Editing a minibinder against TsaE

The target is the bacterial tRNA threonylcarbamoyladenosine biosynthesis protein TsaE: MTITTHSAEKTKRVAADLAKTLRGGEVIALEGELGAGKTTFTQGLCEALGVTDTVTSPTFAIMNVYQGRFRVVHLDVYRLKSTREIAMLGLEDYLGAKDTVTLIEWPGAVDGVEWKPNATVRLASLSATDRTIEIDYGNGGRAVSTDDGDDGGTDALA

The starting binder has 66 residues: GPHYPVQLIFPVPPTKQHVADAYEEFPEAVDPAVYRQLQATDDEQEIKRLIFILNQQFDRWVEENQ

Folding the sequences together gives this model.
Amino acid sequence: MTITTHSAEKTKRVAADLAKTLRGGEVIALEGELGAGKTTFTQGLCEALGVTDTVTSPTFAIMNVYQGRFRVVHLDVYRLKSTREIAMLGLEDYLGAKDTVTLIEWPGAVDGVEWKPNATVRLASLSATDRTIEIDYGNGGRAVSTDDGDDGGTDALA
Amino acid sequence: GPHYPVQLIFPVPPTKQHVADAYEEFPEAVDPAVYRQLQATDDEQEIKRLIFILNQQFDRWVEENQ
């Protein structure tokens, strides 16, 4: 699914619509160049989940943790050099936890790490104000499973 | 702590080298005085506060330049 947006507010609305589908435990990959709208998208998602803290890029922090309807772990692995550095983040308590949603910027930065995202959000700049947002429910996503046996493979929004 | 509205909590703090690498890529995005304070301190709480400031400056710079 590909959506064109003409403002930050509309980018946040797309993120809010994604937030309605979340049940807890999701891993979401965020892809896009600097300024493509990843932080704006994350702000919209967090806002829809009831996060009241200031949401900022994890560029200098590597990982930010917020609390709303779910715990939101927002991380940027661009500057990490190895699987050892990834392991040092201690993500085993977060990834897949039912009370947690994890957002990963630059998921392909470190070879040998398999994130298994439920969805990949690809943002691109078309102009100063226009973005494209592509949402792909990937191999780990519930929406693409044919053997789930549940009502169409995706649980109802909570 | 008992509340998770605080985004300054890092499970594993970034190393000063990770912060230096980010600063070198985006030197115009942040106040070099804040970066120098960060490099001069070993106090964990001060490090967390300074990293939060750097990220807020970075976000503003991105908005103004993208």
């Amino acid at each position: 699914m590909t959506i064109t947006t003409h403002s930050a507010e509309k980018t946040k609305r797309v993120a809010a619509d994604l937030a309605k589908t979340l049940r807890g435990g999701e891993v979401i990959a965020l892809e896009g160049e600097l300024g493509a709208g990843k932080t704006t998208f994350t702000q919209g998602l967090c806002e829809a989940l009831g996060v009241t803290d200031t949401v900022t890029s994890p560029t200098f922090a590597i990982m930010n943790v917020y609390q709303g309807r779910f715990r939101v772990v927002h991380l940027d692995v661009y500057r990490l050099k190895s699987t050892r550095e990834i392991a040092m983040l201690g993500l085993e308590d977060y990834l897949g936890a039912k009370d947690t949603v994890t957002l990963i910027e630059w998921p392909g930065a470190v070879d040998g790490v398999e994130w298994k995202p439920n969805a990949t959000v690809r943002l691109a700049s078309l102009s100063a104000t226009d973005r494209t947002i592509e949402i792909d429910y990937g191999n780990g996503g519930r929406a693409v499973s044919t053997d789930d046996g549940d009502d169409g493979g995706t649980d109802a929004l909570a | 702590g008992p509340h998770y509205p605080v985004q300054l909590i890092f499970p594993v703090p970034p190393t000063k080298q990770h912060v230096a690498d980010a600063y070198e890529e985006f030197p115009e995005a942040v106040d070099p005085a804040v970066y120098r304070q960060l490099q001069a301190t070993d106090d964990e709480q001060e490090i967390k506060r300074l990293i939060f400031i750097l990220n807020q400056q970075f976000d503003r710079w991105v908005e103004e330049n993208q």

The site centers on a target loop running from T56 to I62, with L34 and R79 nearby. Binder helices 1 and 3 meet this loop around its aromatic F60. All structures and binding effects here come from computation, not measurement. Each candidate is built on the running best and compared with it, and edits always refer to the binder.

1. Suppose we introduce F26I, I51F and F58I: what happens to binding? It is predicted to decrease. Binder F26 and F58 rest on target L34, while I51 and F58 touch target F60. The candidate has no reliable pose, perhaps because swapping flat rings and branched chains spoils the fit.

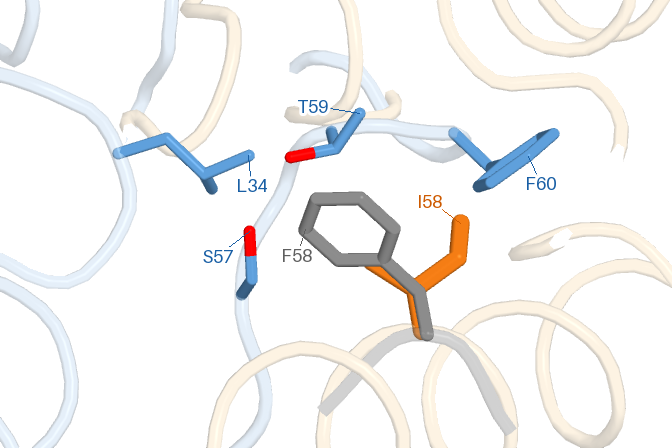
F58I beside target L34, S57, T59 and F60, with the old side chain gray, the new one orange and the target blue. Each close-up shows one of several predicted models, with close polar atoms joined by dashes; the text goes by what most predictions agree on, which may be fewer bonds.

2. Would A22Y, V30M and F52H hurt how this binder sticks? Yes, they are predicted to hurt, and its placement becomes uncertain. Binder A22 and V30 both border target F60, where larger side chains may crowd the ring. F52H also puts a more polar ring in the position facing target T54.

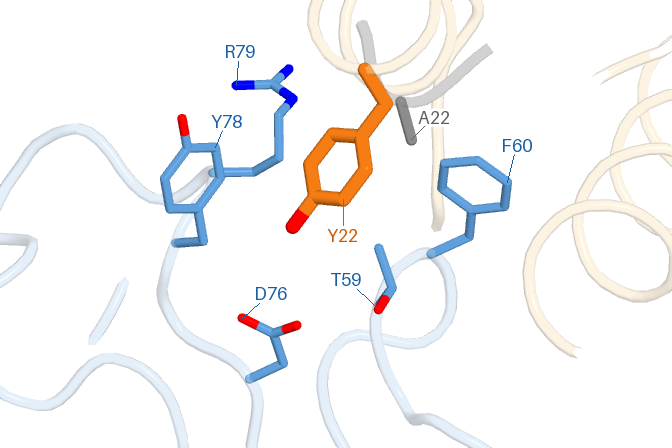
A22Y near target T59, F60 and R79.

3. Do Q7E, P27K and L38V compromise recognition? No, predicted recognition improves greatly, making this the running best. Binder Q7 only grazes target V65, and none of the replacements holds a steady contact. Elsewhere, binder N55 gains contact with target T56, and binder D59 adds a hydrogen bond to target S57. Any effect therefore looks indirect.

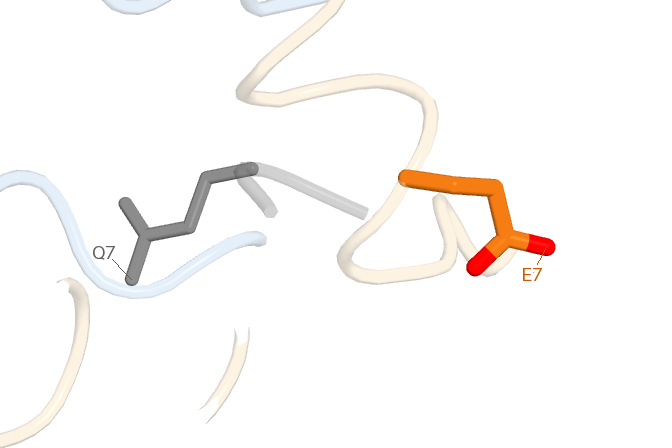
Q7E, with no target residue close enough to draw.

4. Is the candidate with P2L, L54F and Q66E better, worse or the same? Much worse, by prediction, with no dependable pose. Binder P2 has no steady partner, L54 sits against target F60, and Q66 hydrogen-bonds to target R131. Glutamate should suit an arginine, so crowding by the new ring at 54 is a plausible but untested cause.

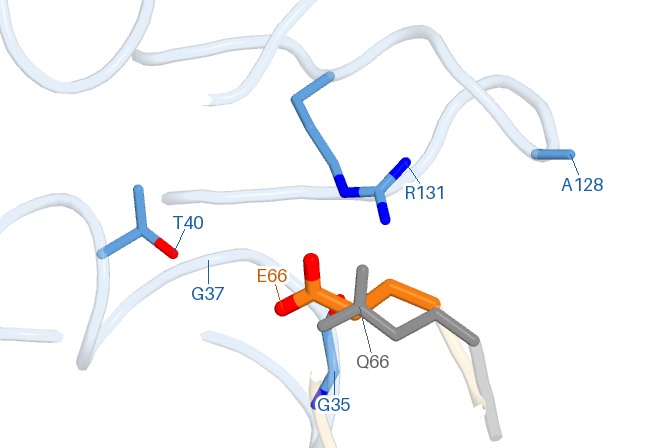
Q66E near target G35, A128 and R131.

5. Is the candidate with Y4M, F10K and D21Y a poorer binder? Yes, it is predicted to be poorer. The binder's N-terminal loop loses two aromatic contacts, Y4 with target Q67 and F10 with target A61. The new Y21 settles against target R79 and K81, but that apparently does not cover the losses.

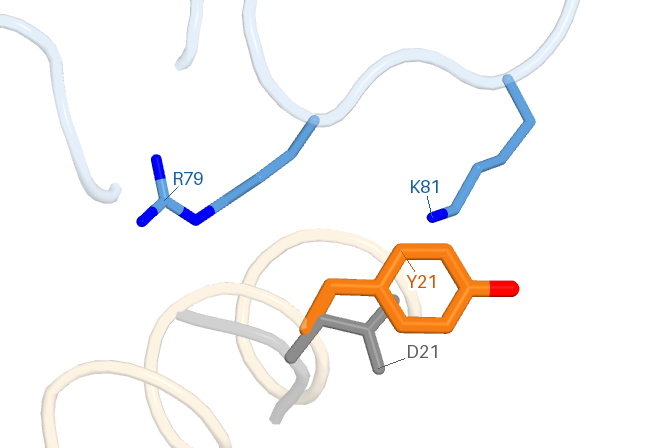
D21Y beside target R79 and K81.

6. What happens to binding with A22V and F26Y? It is predicted to increase, and both edits carry forward. Binder position 22 keeps target F60 and trades R79 for T59, while the ring at 26 moves from target T59 to L34. Binder H18 gains hydrogen bonds to the backbone of target T59 and F60. Valine may fill a space too small for the earlier tyrosine.

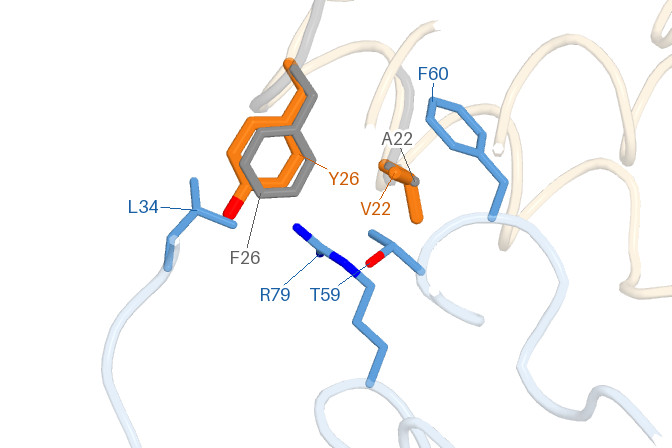
A22V and F26Y with target L34, T59, F60 and R79.

7. Would I9V and D42N hurt binding? Yes, the prediction is that they do. Binder I9 touches target D53, N64 and Y66 and makes a backbone hydrogen bond with target V65. The shorter valine loses these and only brushes target M63 and V65. Position 42 has no steady contact either way, which points toward the loosened loop.

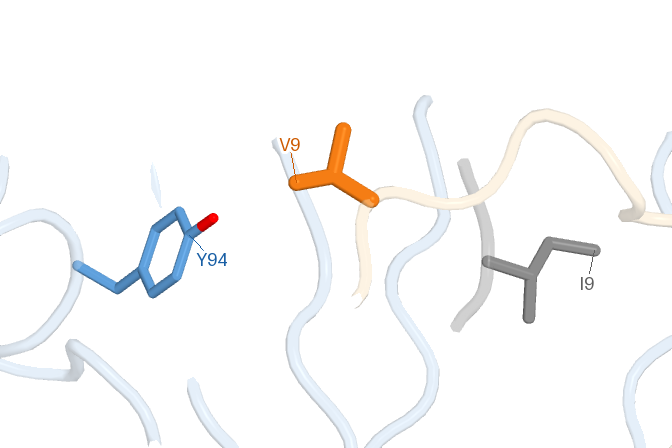
I9V near target Y94.

8. Do V19M and D59H compromise recognition? Yes, predicted recognition suffers badly, and no clear pose emerges. Binder V19 lies against target F60, and binder D59 hydrogen-bonds to the backbone of target S57. Methionine needs more room, while histidine replaces a compact, charged hydrogen-bond acceptor with a ring. Either could be responsible.

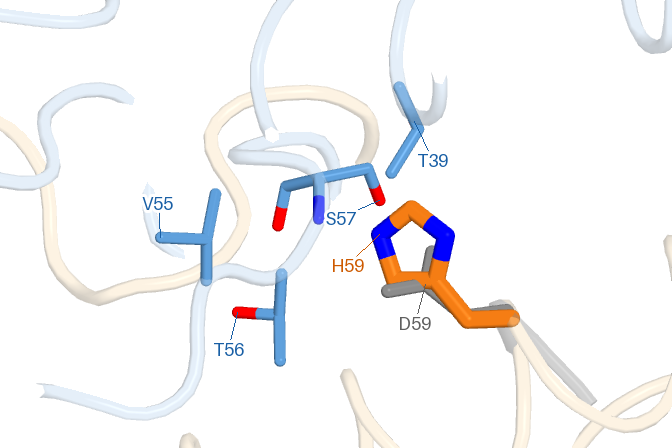
D59H near target T56 and S57.

9. How does the candidate with I51L and F58I compare? It is predicted to be much worse and cannot be placed reliably. Binder I51 covers target F60 and A61, while binder F58 spans target L34, T59 and F60. Both replacements are still hydrophobic, suggesting that shape matters here, though neither edit is tested alone.

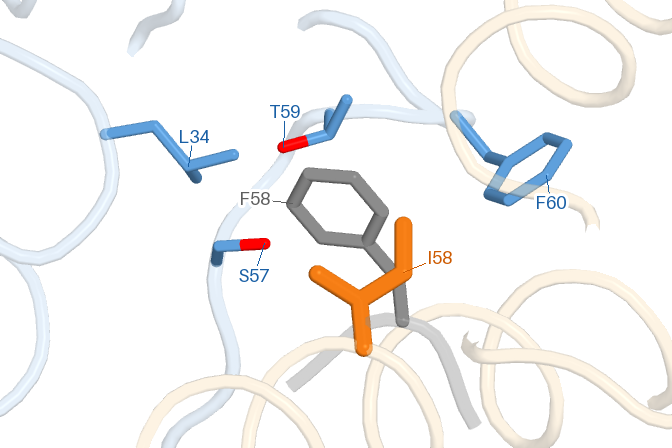
F58I among target L34, S57, T59 and F60.

10. Do F10M and Y23H make a poorer binder? No, they make a better one by prediction, and it becomes the running best. Binder M10 keeps target A61 but lets go of N64, and position 23 still only skims target F60. Binder V22 picks up target R79, and binder N55 trades target T56 for F60. These small shifts do not clearly explain the gain.

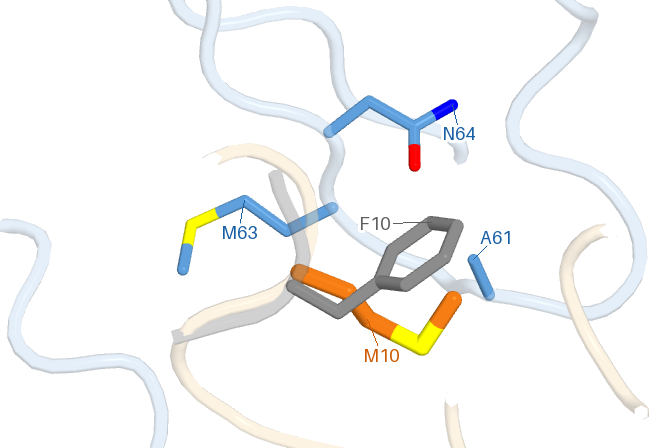
F10M beside target A61, M63 and N64.

11. Suppose we introduce E25L and D59N: what happens? Predicted binding falls sharply. Binder L25 still touches target R79 but cannot form the salt bridge that glutamate does. Binder N59 keeps target T56 but loses the backbone hydrogen bond to S57, and binder H18 loses hold of target F60. Since asparagine is about the size of aspartate, the lost charges may matter most.

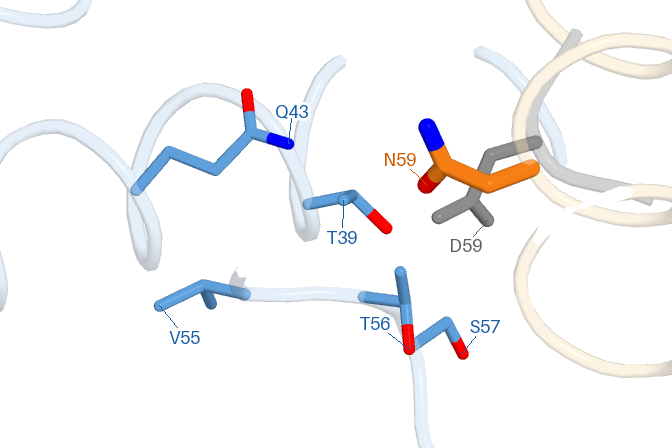
D59N near target T56 and S57.

12. Would D21K and V62F hurt binding? Yes, they are predicted to hurt a great deal, leaving the pose unresolved. Position 21 sits at the edge of target R79, where lysine would bring like charges together. Binder V62 rests on target L34, where phenylalanine may be too bulky.

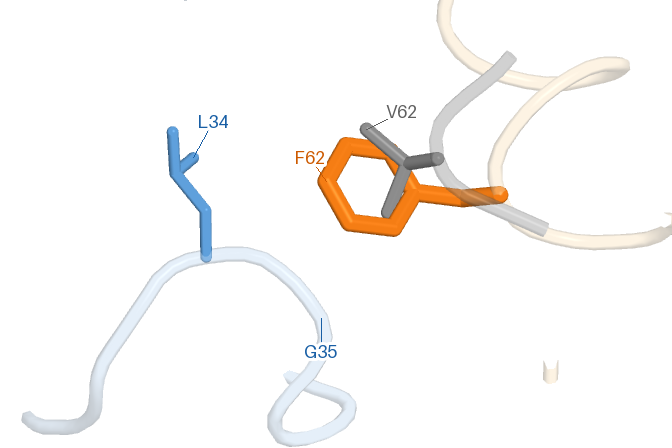
V62F beside target L34 and G35.

13. Do I9N, I51Y and N55I compromise recognition? Yes, severely, according to the prediction, and no trustworthy pose remains. Binder N55 hydrogen-bonds to the backbone of target S57 and F60, which an isoleucine side chain cannot do. The other edits add a bulky ring beside target F60 and make the hydrophobic loop position 9 polar.

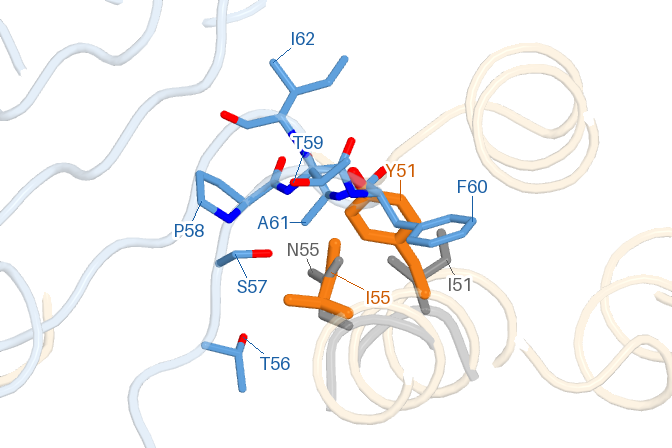
N55I and I51Y along the target loop from T56 to I62.

14. Is the candidate with I9N, N55I and Q66E better, worse or the same? It is predicted to be much worse. Binder E66 forms a salt bridge with target R131, but N9 keeps only its backbone bond to target V65. Binder I55 touches target T56 and F60 without hydrogen bonding, and binder I51 and F52 lose their contacts. Helix 3 seems to sit poorly without its asparagine.

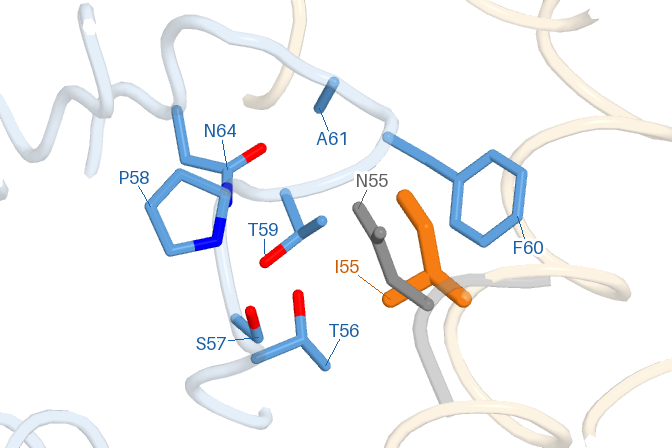
N55I near target T56, S57 and F60.

15. Do P5L, Y26S and N55D make a poorer binder? Yes, a far poorer one by prediction, with no settled pose. Binder P5 only grazes target D53, but Y26S removes the ring lying on target L34. Aspartate at 55 keeps asparagine's shape while losing its hydrogen-bond donor, which the target backbone may need.

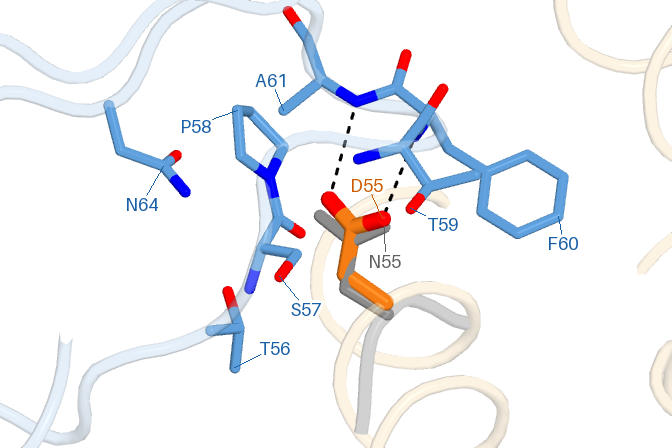
N55D near target S57, T59 and F60.

16. What happens to binding with I9V, M10L and P14E? It is predicted to increase, and all three edits are kept. The binder's N-terminal loop rearranges: V9 now meets target I62, M63 and L89, L10 meets target I62 and M88, and P5 takes over the backbone bond to target V65. Binder position 14 leaves target A61 and I62 to form a salt bridge with R84. I9V was part of a setback in candidate 7, so its value probably depends on the accompanying edits.

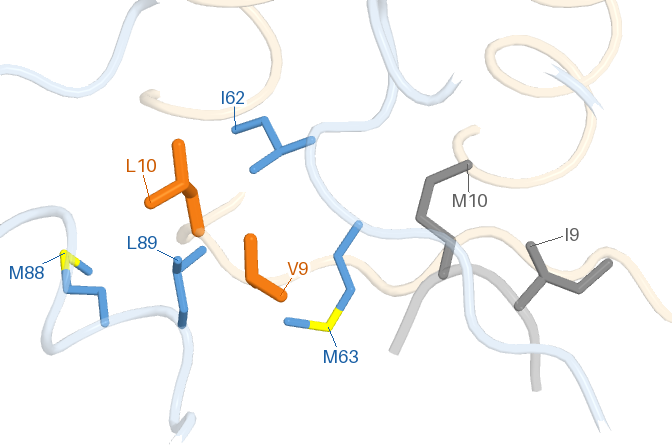
I9V and M10L with target I62, M63, M88 and L89.

17. Would E7L, L10Q and Q56R hurt binding? Yes, they are predicted to hurt badly, and the pose shifts. Binder position 7 loses target M63 and V65, including a backbone hydrogen bond, and polar Q10 leaves the hydrophobic target I62 and M88. Binder position 56 stays marginal, so the detached loop is the likelier cause.

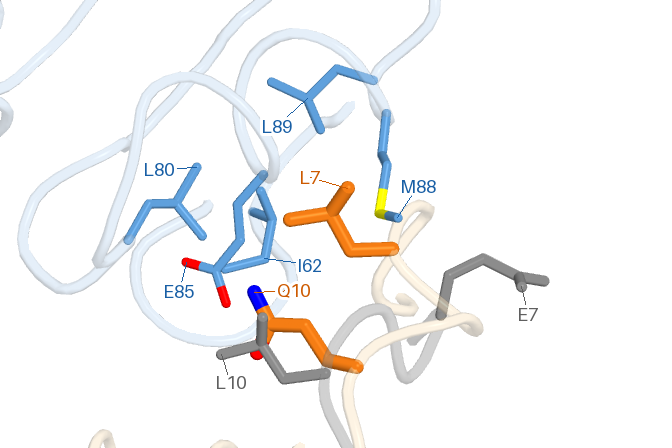
E7L and L10Q near target I62, M88 and L89.

Candidate 16 is the best overall, predicted to bind far better than the start: GPHYPVELVLPVPETKQHVADVHEEYKEAVDPAVYRQVQATDDEQEIKRLIFILNQQFDRWVEENQ

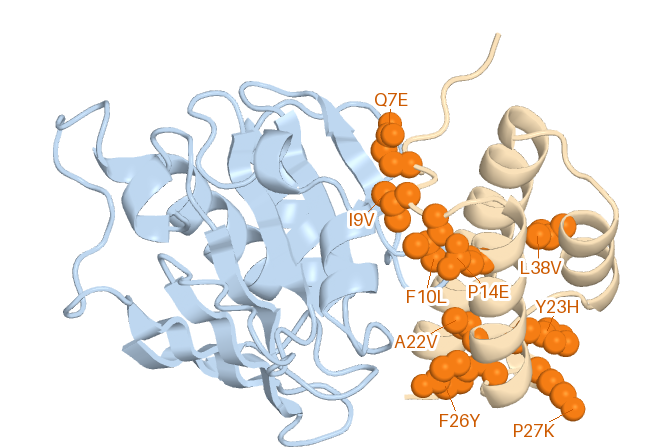
The final complex, with the target pale blue, the binder pale orange and side chains that differ from the start as orange spheres.

So what does this target want? Because edits always come in groups, preferences at single positions are inferences. The predictions favor a close hydrophobic fit around target F60, supplied by binder V19, V22, V30, I51, L54 and F58. Next to it, target L34 is covered by aromatic rings at binder 26 and 58 and a small valine at 62.

They also favor polar partners for the target backbone from S57 to F60: binder H18, N55 and D59. Acidic E14 and E25 pair with target R84 and R79, and binder Q66 reaches target R131. In the N-terminal loop, binder P5 and E7 make backbone bonds to target V65 and M63, while aliphatic V9 and L10 cover the patch formed by target I62, M88 and L89.

The predictions disfavor large additions around target F60, removing the rings at binder 26 or 58, polar side chains at 9 or 10, and replacing N55 or D59, even with their closest chemical relatives.